Designing a minibinder against HypA

The target is the hydrogenase maturation nickel metallochaperone HypA from Acidobacteriota.

Target sequence: MHELSIAVSIVDAVCEELQRRGDPRLIAVHLTMGALSGVVKESLLFAYDAACEGTPLAGTQLVIEETPGEEFLVTALEIEDERDAAD

Starting binder sequence: GPVLFEEEAPDPDTGITGRIRISLTPAGVYLADLEARDRSADGAPPPRRLIMLLLMVTLDEAIARARRYRRDLRRRYADGDPDEPSPVLVRRQ

Modelled complex:
């Protein structure tokens, strides 16, 4: 339950940021996740896939770096540099 | 979600401005959107952004944590590493 709520919040925040930047094509969301957060990595990955359904983020990847601290940070949005026009 | 807290403050050593905005997402998670920028110089590097989720804390605790990260974000901006990402677009290789 709470991993899904966290995942939905990540998806919403990322969607807003992409809109602000002109809706580039997202490949992956990079997240730093501290051990003190109490969040289980595998549960969050599963919840992320579910939260992305029906959103522009469907099929994107959540890439998690684990740290010992308290961090819970979206650190990067990995995008394709251009539309799929194969320049 | 409505903004529950917003605060902007310069780093006293560098003058770099750091903004905090905290909202509550529809899913009930505090989200802090931080930004560091130099408002005083033409041609300054682009702003650095940090998106934080603040889990199982009060709003007061979320604010305190956001203020610590804002301090760090302003310092990193001032140190001038243009290659350090800060939830910005990262091009696929």
């Amino acid at each position: 339950m709470h991993e899904l709520s966290i995942a939905v919040s990540i998806v919403d925040a990322v969607c807003e940021e992409l809109q602000r930047r002109g809706d580039p094509r997202l490949i992956a969301v990079h997240l730093t996740m501290g051990a003190l957060s109490g969040v289980v990595k595998e549960s969050l990955l599963f919840a992320y896939d579910a939260a992305c359904e029906g959103t522009p983020l469907a099929g994107t990847q959540l890439v998690i770096e684990e740290t010992p601290g308290e961090e819970f940070l979206v650190t990067a949005l990995e995008i394709e540099d251009e539309r799929d026009a194969a320049d | 979600g409505p903004v529950l807290f917003e605060e902007e403050a310069p780093d006293p050593d560098t003058g770099i401005t750091g903004r905090i905005r905290i909202s509550l997402t529809p899913a009930g998670v505090y989200l802090a959107d931080l930004e560091a920028r130099d408002r005083s110089a033409d041609g300054a590097p682009p702003p650095r952004r940090l998106i934080m989720l603040l889990l199982m804390v009060t709003l007061d605790e979320a604010i305190a944590r956001a203020r610590r990260y804002r301090r760090d974000l302003r310092r990193r901006y001032a140190d001038g590493d243009p290659d350090e990402p800060s939830p910005v677009l990262v091009r696929r290789q």

Every structure and every effect on binding described here is predicted by computation, not measured.

1. The first change to the binder is Pro87Val, in its last strand, where proline only grazes target Glu17 and Val74 to Ala76. The change is predicted to be harmless, but the starting design remains the baseline. Valine packs against target Glu17 and Leu77 and, having the amide hydrogen that proline lacks, forms backbone hydrogen bonds with Thr75 and Leu77. Extra contacts need not bring a gain.

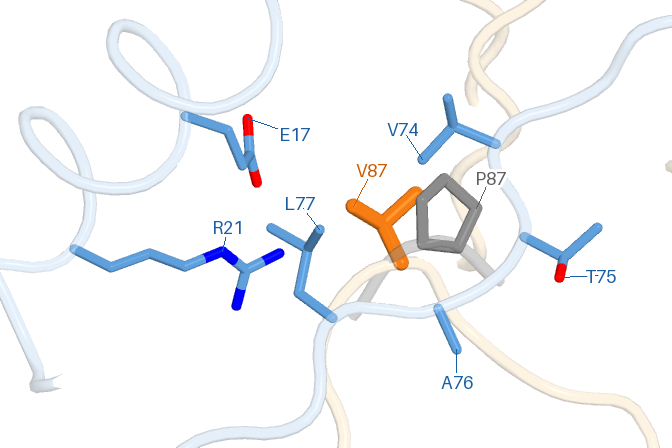
Pro87Val near target Glu17, Thr75 and Leu77, with the old side chain gray, the new one orange and target residues blue. These views use one predicted model apiece and draw its polar contacts as dashes; some don't hold up in repeat predictions, and the text doesn't count them.

2. Arg65Lys alters a residue in the binder's helix that forms a salt bridge with target Glu70. The variant ranks worse, and no reliable bound structure emerges. The charge is preserved, so arginine's reach or hydrogen-bonding geometry may matter.

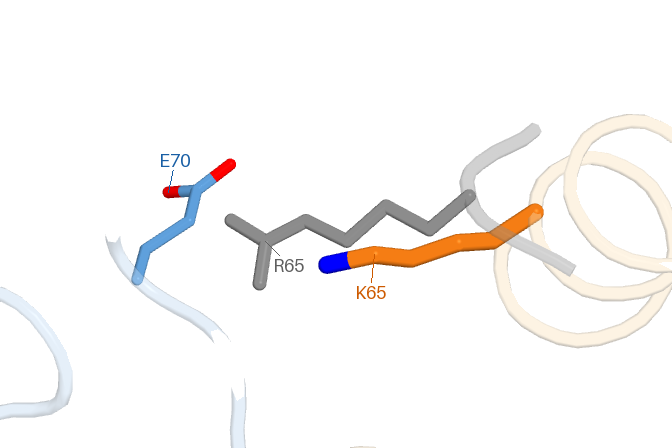
Arg65Lys beside target Glu70.

3. Next comes Ile51Met + Asp83Ser + Pro87Val. Ile51, in the binder's fourth strand, packs and pairs its backbone with target Val74; Asp83, in a loop, has no lasting contact; Pro87 skims the target. The modelled interaction gets stronger, and this becomes the baseline. Met51 keeps isoleucine's contacts, Ser83 makes no steady ones, and Val87 packs against target Val74 and Leu77 and bonds to the Thr75 backbone. Pro87Val alone was neutral, so the other changes probably contribute, though their shares are unknown.

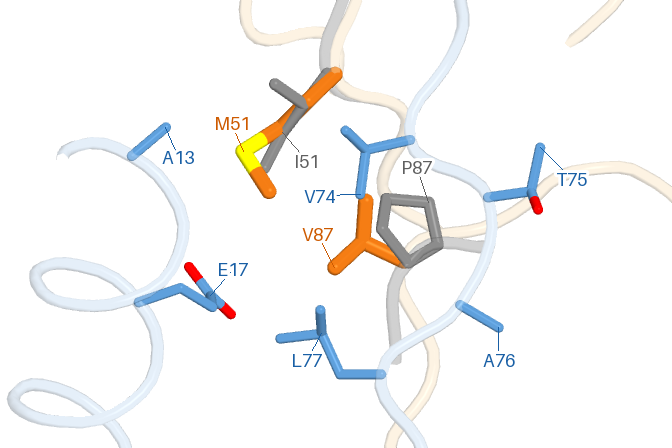
Pro87Val and Ile51Met near target Ala13, Val74, Thr75 and Leu77.

4. Leu89Glu puts a charge in the last strand, where leucine lies against target Arg21, Leu77 and Ile79. The variant ranks about the same and is not kept. Glutamate trades that packing for a backbone hydrogen bond to target Leu77, and neighboring contacts rearrange, suggesting an adaptable strand.

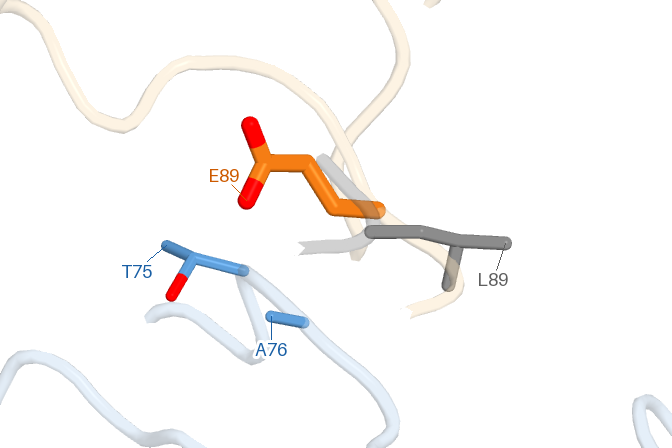
Leu89Glu with target Thr75 and Ala76.

5. Leu31Tyr + Leu50His + Val87Lys replaces three nonpolar strand residues, which touch target Ala13, Leu73, and Val74 and Leu77, respectively. The binder is far less likely to bind, by the model, and has no dependable placement. Added bulk, polarity or charge could each disturb the packing, but none can be singled out.

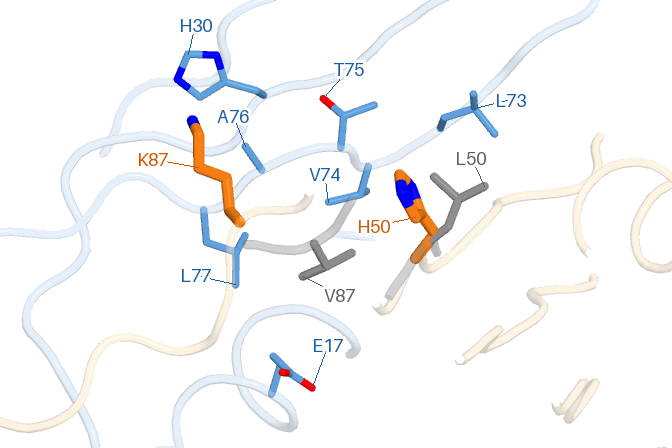
Val87Lys and Leu50His near target Leu73, Val74 and Leu77.

6. Leu53Gln changes a fourth-strand residue that packs against target Ile10 and Phe72 and pairs with the Phe72 backbone. It is predicted to be very harmful, leaving no credible complex. A polar amide probably cannot replace the hydrogen bonds it loses on burial among these hydrophobic residues.

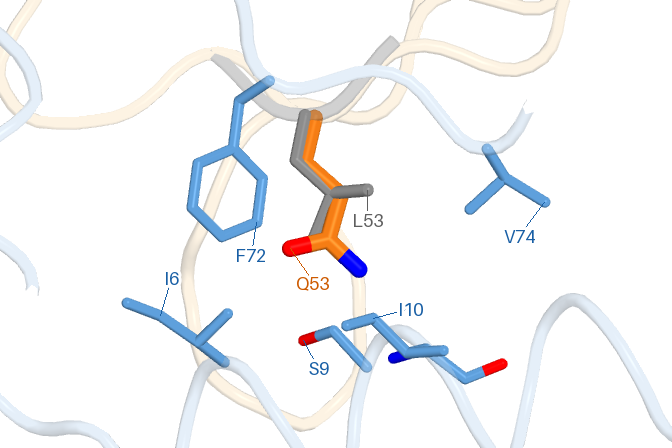
Leu53Gln near target Ile10 and Phe72.

7. In Met51Gln + Val90Ile + Gln93Tyr, Met51 rests on target Val74, Val90 pairs with the backbone of target Leu77 and Ile79, and the terminal Gln93 has no steady partner. The variant ranks far worse, with no trustworthy binding arrangement. Polarity beside target Val74 is a plausible cause, but the changes are not separated.

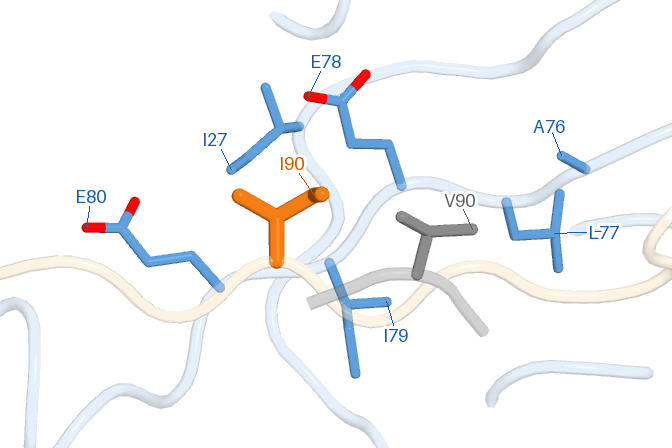
Val90Ile near target Ile27, Leu77 and Ile79.

8. Leu55Asp alters a loop residue that contacts target Ile6 and Phe72. The modelled interaction is essentially unchanged, and the baseline stays. Aspartate loses Phe72 but still touches Ile6 and hydrogen-bonds to target His2, which may compensate.

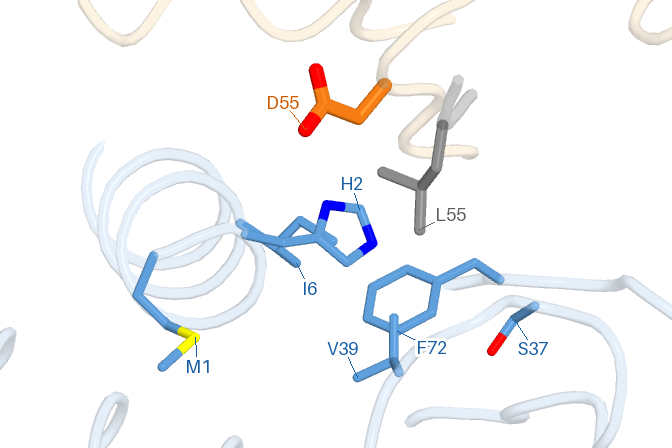
Leu55Asp near target His2, Ile6 and Phe72.

9. Leu53Val shortens the side chain facing target Ile10 and Phe72. The change is predicted to stabilize the complex and joins the baseline. Valine retains both contacts and the backbone pairing, while binder Met51 now reaches target Ala13. Unlike glutamine, valine is nonpolar, and its compact, strand-favoring shape may fit more closely. The gain comes despite lost contacts with target Val8 and Ala13 from other residues, and loss of binder Arg65's salt bridge, so that bridge alone hardly explains trial 2.

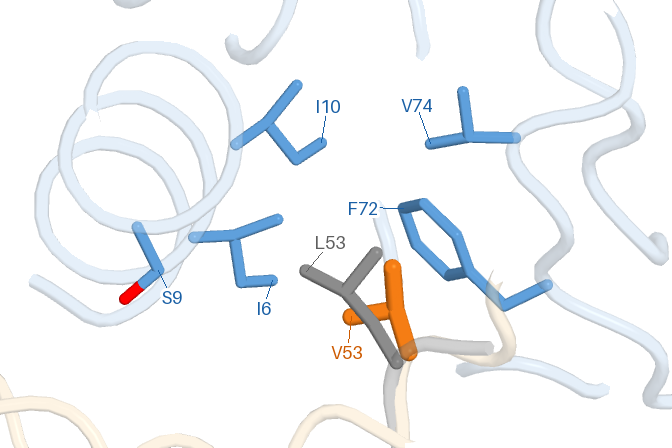
Leu53Val near target Ile10, Phe72 and Val74.

10. Met51His + Leu89Tyr + Arg92Lys changes residues that, in order, pack against target Ala13 and Val74, pack against Leu77, and brush Ile79 and Asp81. The combination is predicted to destabilize the complex severely, and the model cannot place the binder with confidence. A polar ring at 51 is a suspect, although this trial cannot assign blame.

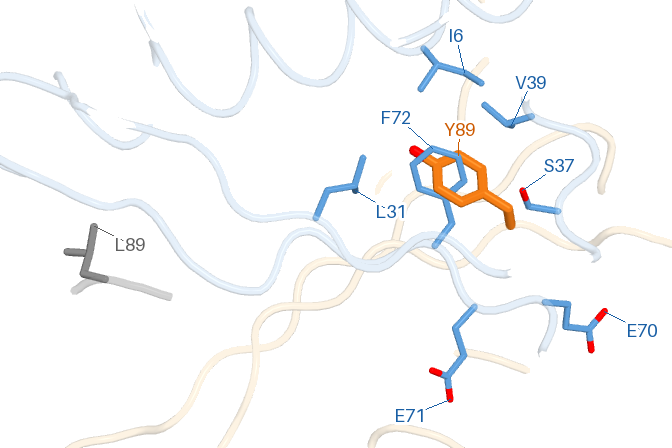
Leu89Tyr with target Ile6, Val39 and Phe72.

11. Met51Asn changes only the residue lying on target Ala13 and Val74. The variant ranks far worse and yields no convincing complex. This patch apparently needs a hydrophobic partner, which could also account for the losses in the combinations carrying glutamine or histidine here.

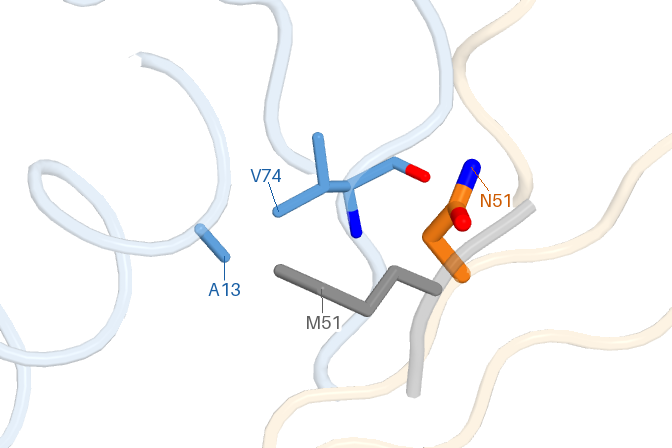
Met51Asn beside target Ala13 and Val74.

12. Arg92Asn removes a charge from the binder's tail, which only brushes target Ile79 and Asp81. It is predicted to be harmless but is not adopted. Asparagine is similarly peripheral, grazing target Asp81 and Asp84, so there was probably little to lose.

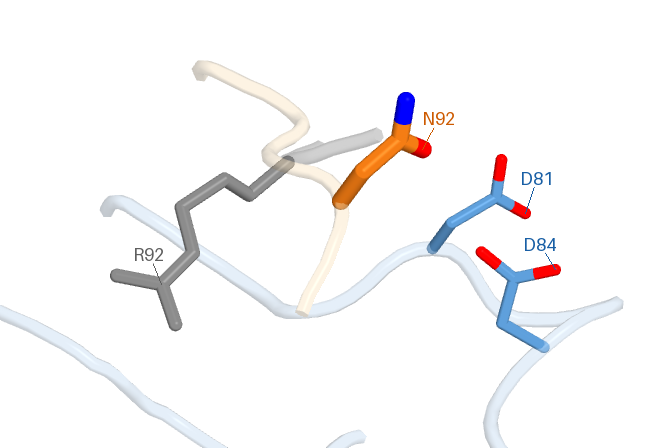
Arg92Asn near target Asp81 and Asp84.

13. Leu89Tyr, now alone, replaces the leucine touching target Leu77. The ranking holds about level, and leucine stays. Tyrosine hydrogen-bonds to target His30, packs against His30, Ala76 and Glu78, and pairs with the backbone of Leu77 and Ile79. Its tolerance here points to the other two changes in trial 10.

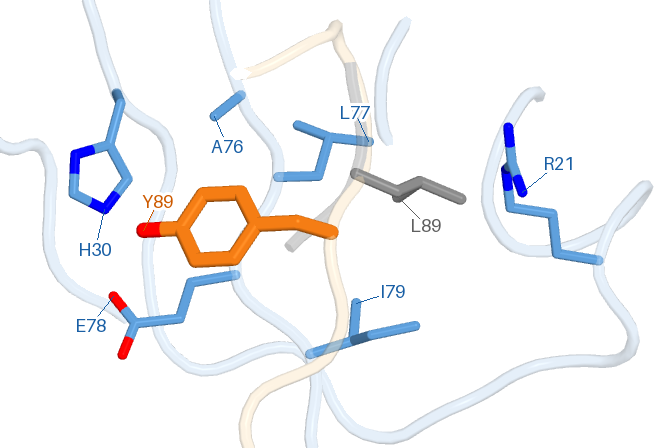
Leu89Tyr near target His30, Ala76 and Glu78.

14. Leu50Phe enlarges a fourth-strand residue that now only lightly touches target Leu73 and Val74. The modelled interaction gets weaker. The ring does pack against Leu73, and binder Val87 gains a backbone bond, so the contacts do not explain the decline.

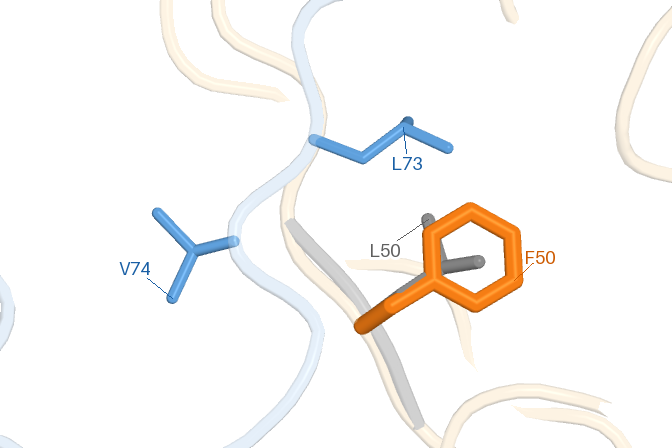
Leu50Phe beside target Leu73 and Val74.

15. Ser86Phe changes the loop just before the last strand, where serine scarcely meets target Thr75 and Ala76. The variant is more likely to bind, by the model, and becomes the baseline. Phenylalanine packs along target Val74 to Leu77 and forms a backbone bond with Leu77, while binder Val87 moves against Arg21 and Ile79. The large nonpolar ring probably anchors the strand in a shifted alignment.

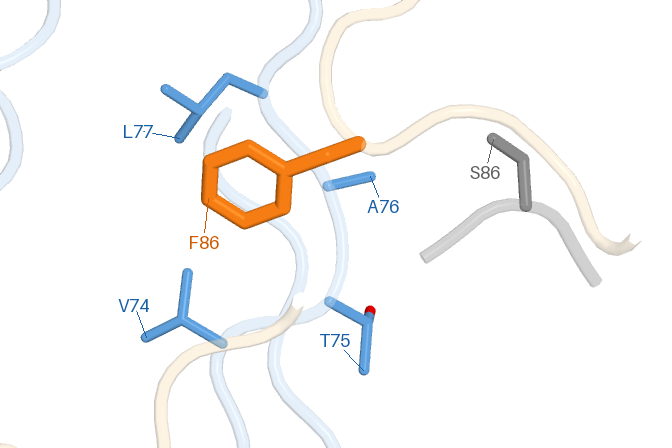
Ser86Phe with target Val74, Thr75, Ala76 and Leu77.

16. Val87Asn replaces the valine now resting on target Arg21 and Ile79. The change is predicted to be harmful. Asparagine bonds to the target Leu77 backbone but gives up that packing, and binder Phe86 loses its own bond to Leu77. A nonpolar side chain may help hold the alignment.

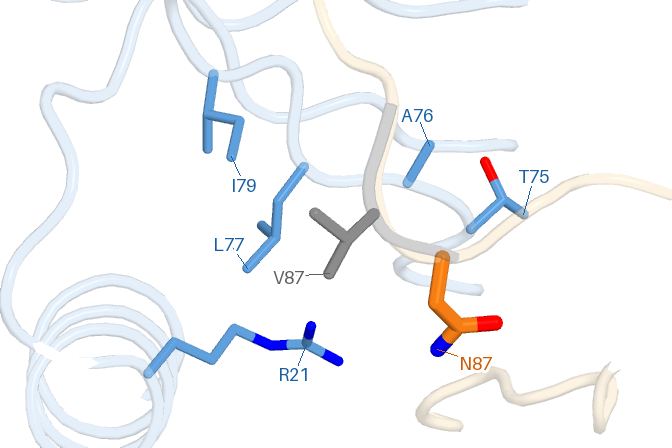
Val87Asn near target Arg21, Leu77 and Ile79.

17. Pro85Asn alters a loop residue in slight contact with target Thr75 and Ala76. The variant ranks worse. Asparagine touches the same residues just as lightly, while binder Leu50 loses target Leu73. Proline's rigidity may matter more than its contacts.

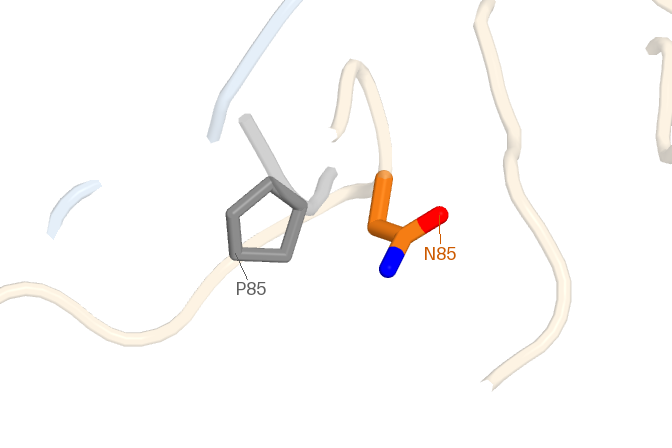
Pro85Asn, with no target residue close enough to be drawn.

18. Pro85Leu puts a nonpolar residue at that same position beside target Thr75 and Ala76. The modelled interaction gets weaker. Leucine finds no steady partner, and although the last strand gains contacts farther along, binder Phe86 loses its backbone bond and Val87 loses target Arg21. Polar and nonpolar replacements both do worse, supporting a role for proline in shaping the loop.

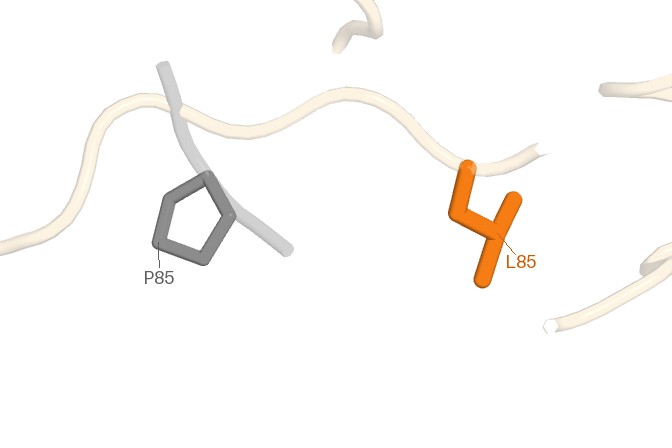
Pro85Leu, with no target residue near enough to be shown.

The best design comes from trial 15 and carries Ile51Met + Leu53Val + Asp83Ser + Ser86Phe + Pro87Val. It ranks far better than the start, and its interface is predicted with confidence.

Final binder sequence: GPVLFEEEAPDPDTGITGRIRISLTPAGVYLADLEARDRSADGAPPPRRLMMVLLMVTLDEAIARARRYRRDLRRRYADGDPSEPFVVLVRRQ

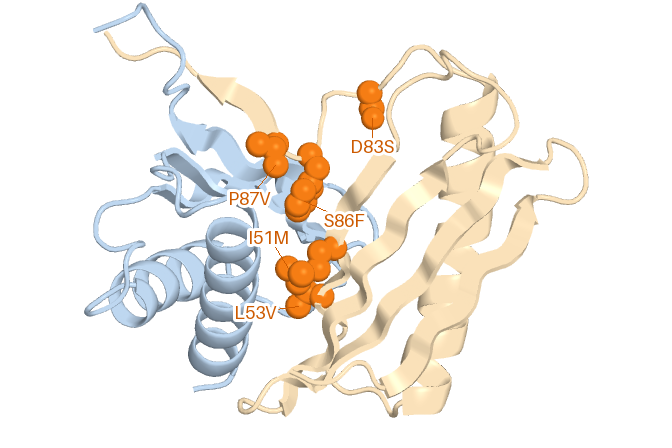
The final complex, with the target pale blue, the binder pale orange and side chains that differ from the start as orange spheres.

The predictions favor a binder that pairs backbones with the target in two places: binder 51 and 53 with target Val74 and Phe72, and binder 86, 88 and 90 with target Leu77 to Asp81. Hydrophobic side chains support this pairing. Position 53 does best with compact valine against target Ile10 and Phe72, and 51 suits a nonpolar residue such as methionine against Ala13 and Val74. Position 86 benefits from phenylalanine along target Val74 to Leu77, with valine at 87 against Arg21 and Ile79.

The predictions also favor keeping binder Pro85, Arg65 and Leu50, although direct contacts explain these preferences poorly. Positions 55, 89 and 92 tolerated polar substitutions on the baselines tested, without gain. The changes to avoid above all are polar side chains at 51 and 53, followed by asparagine at 87 and replacement of the proline at 85.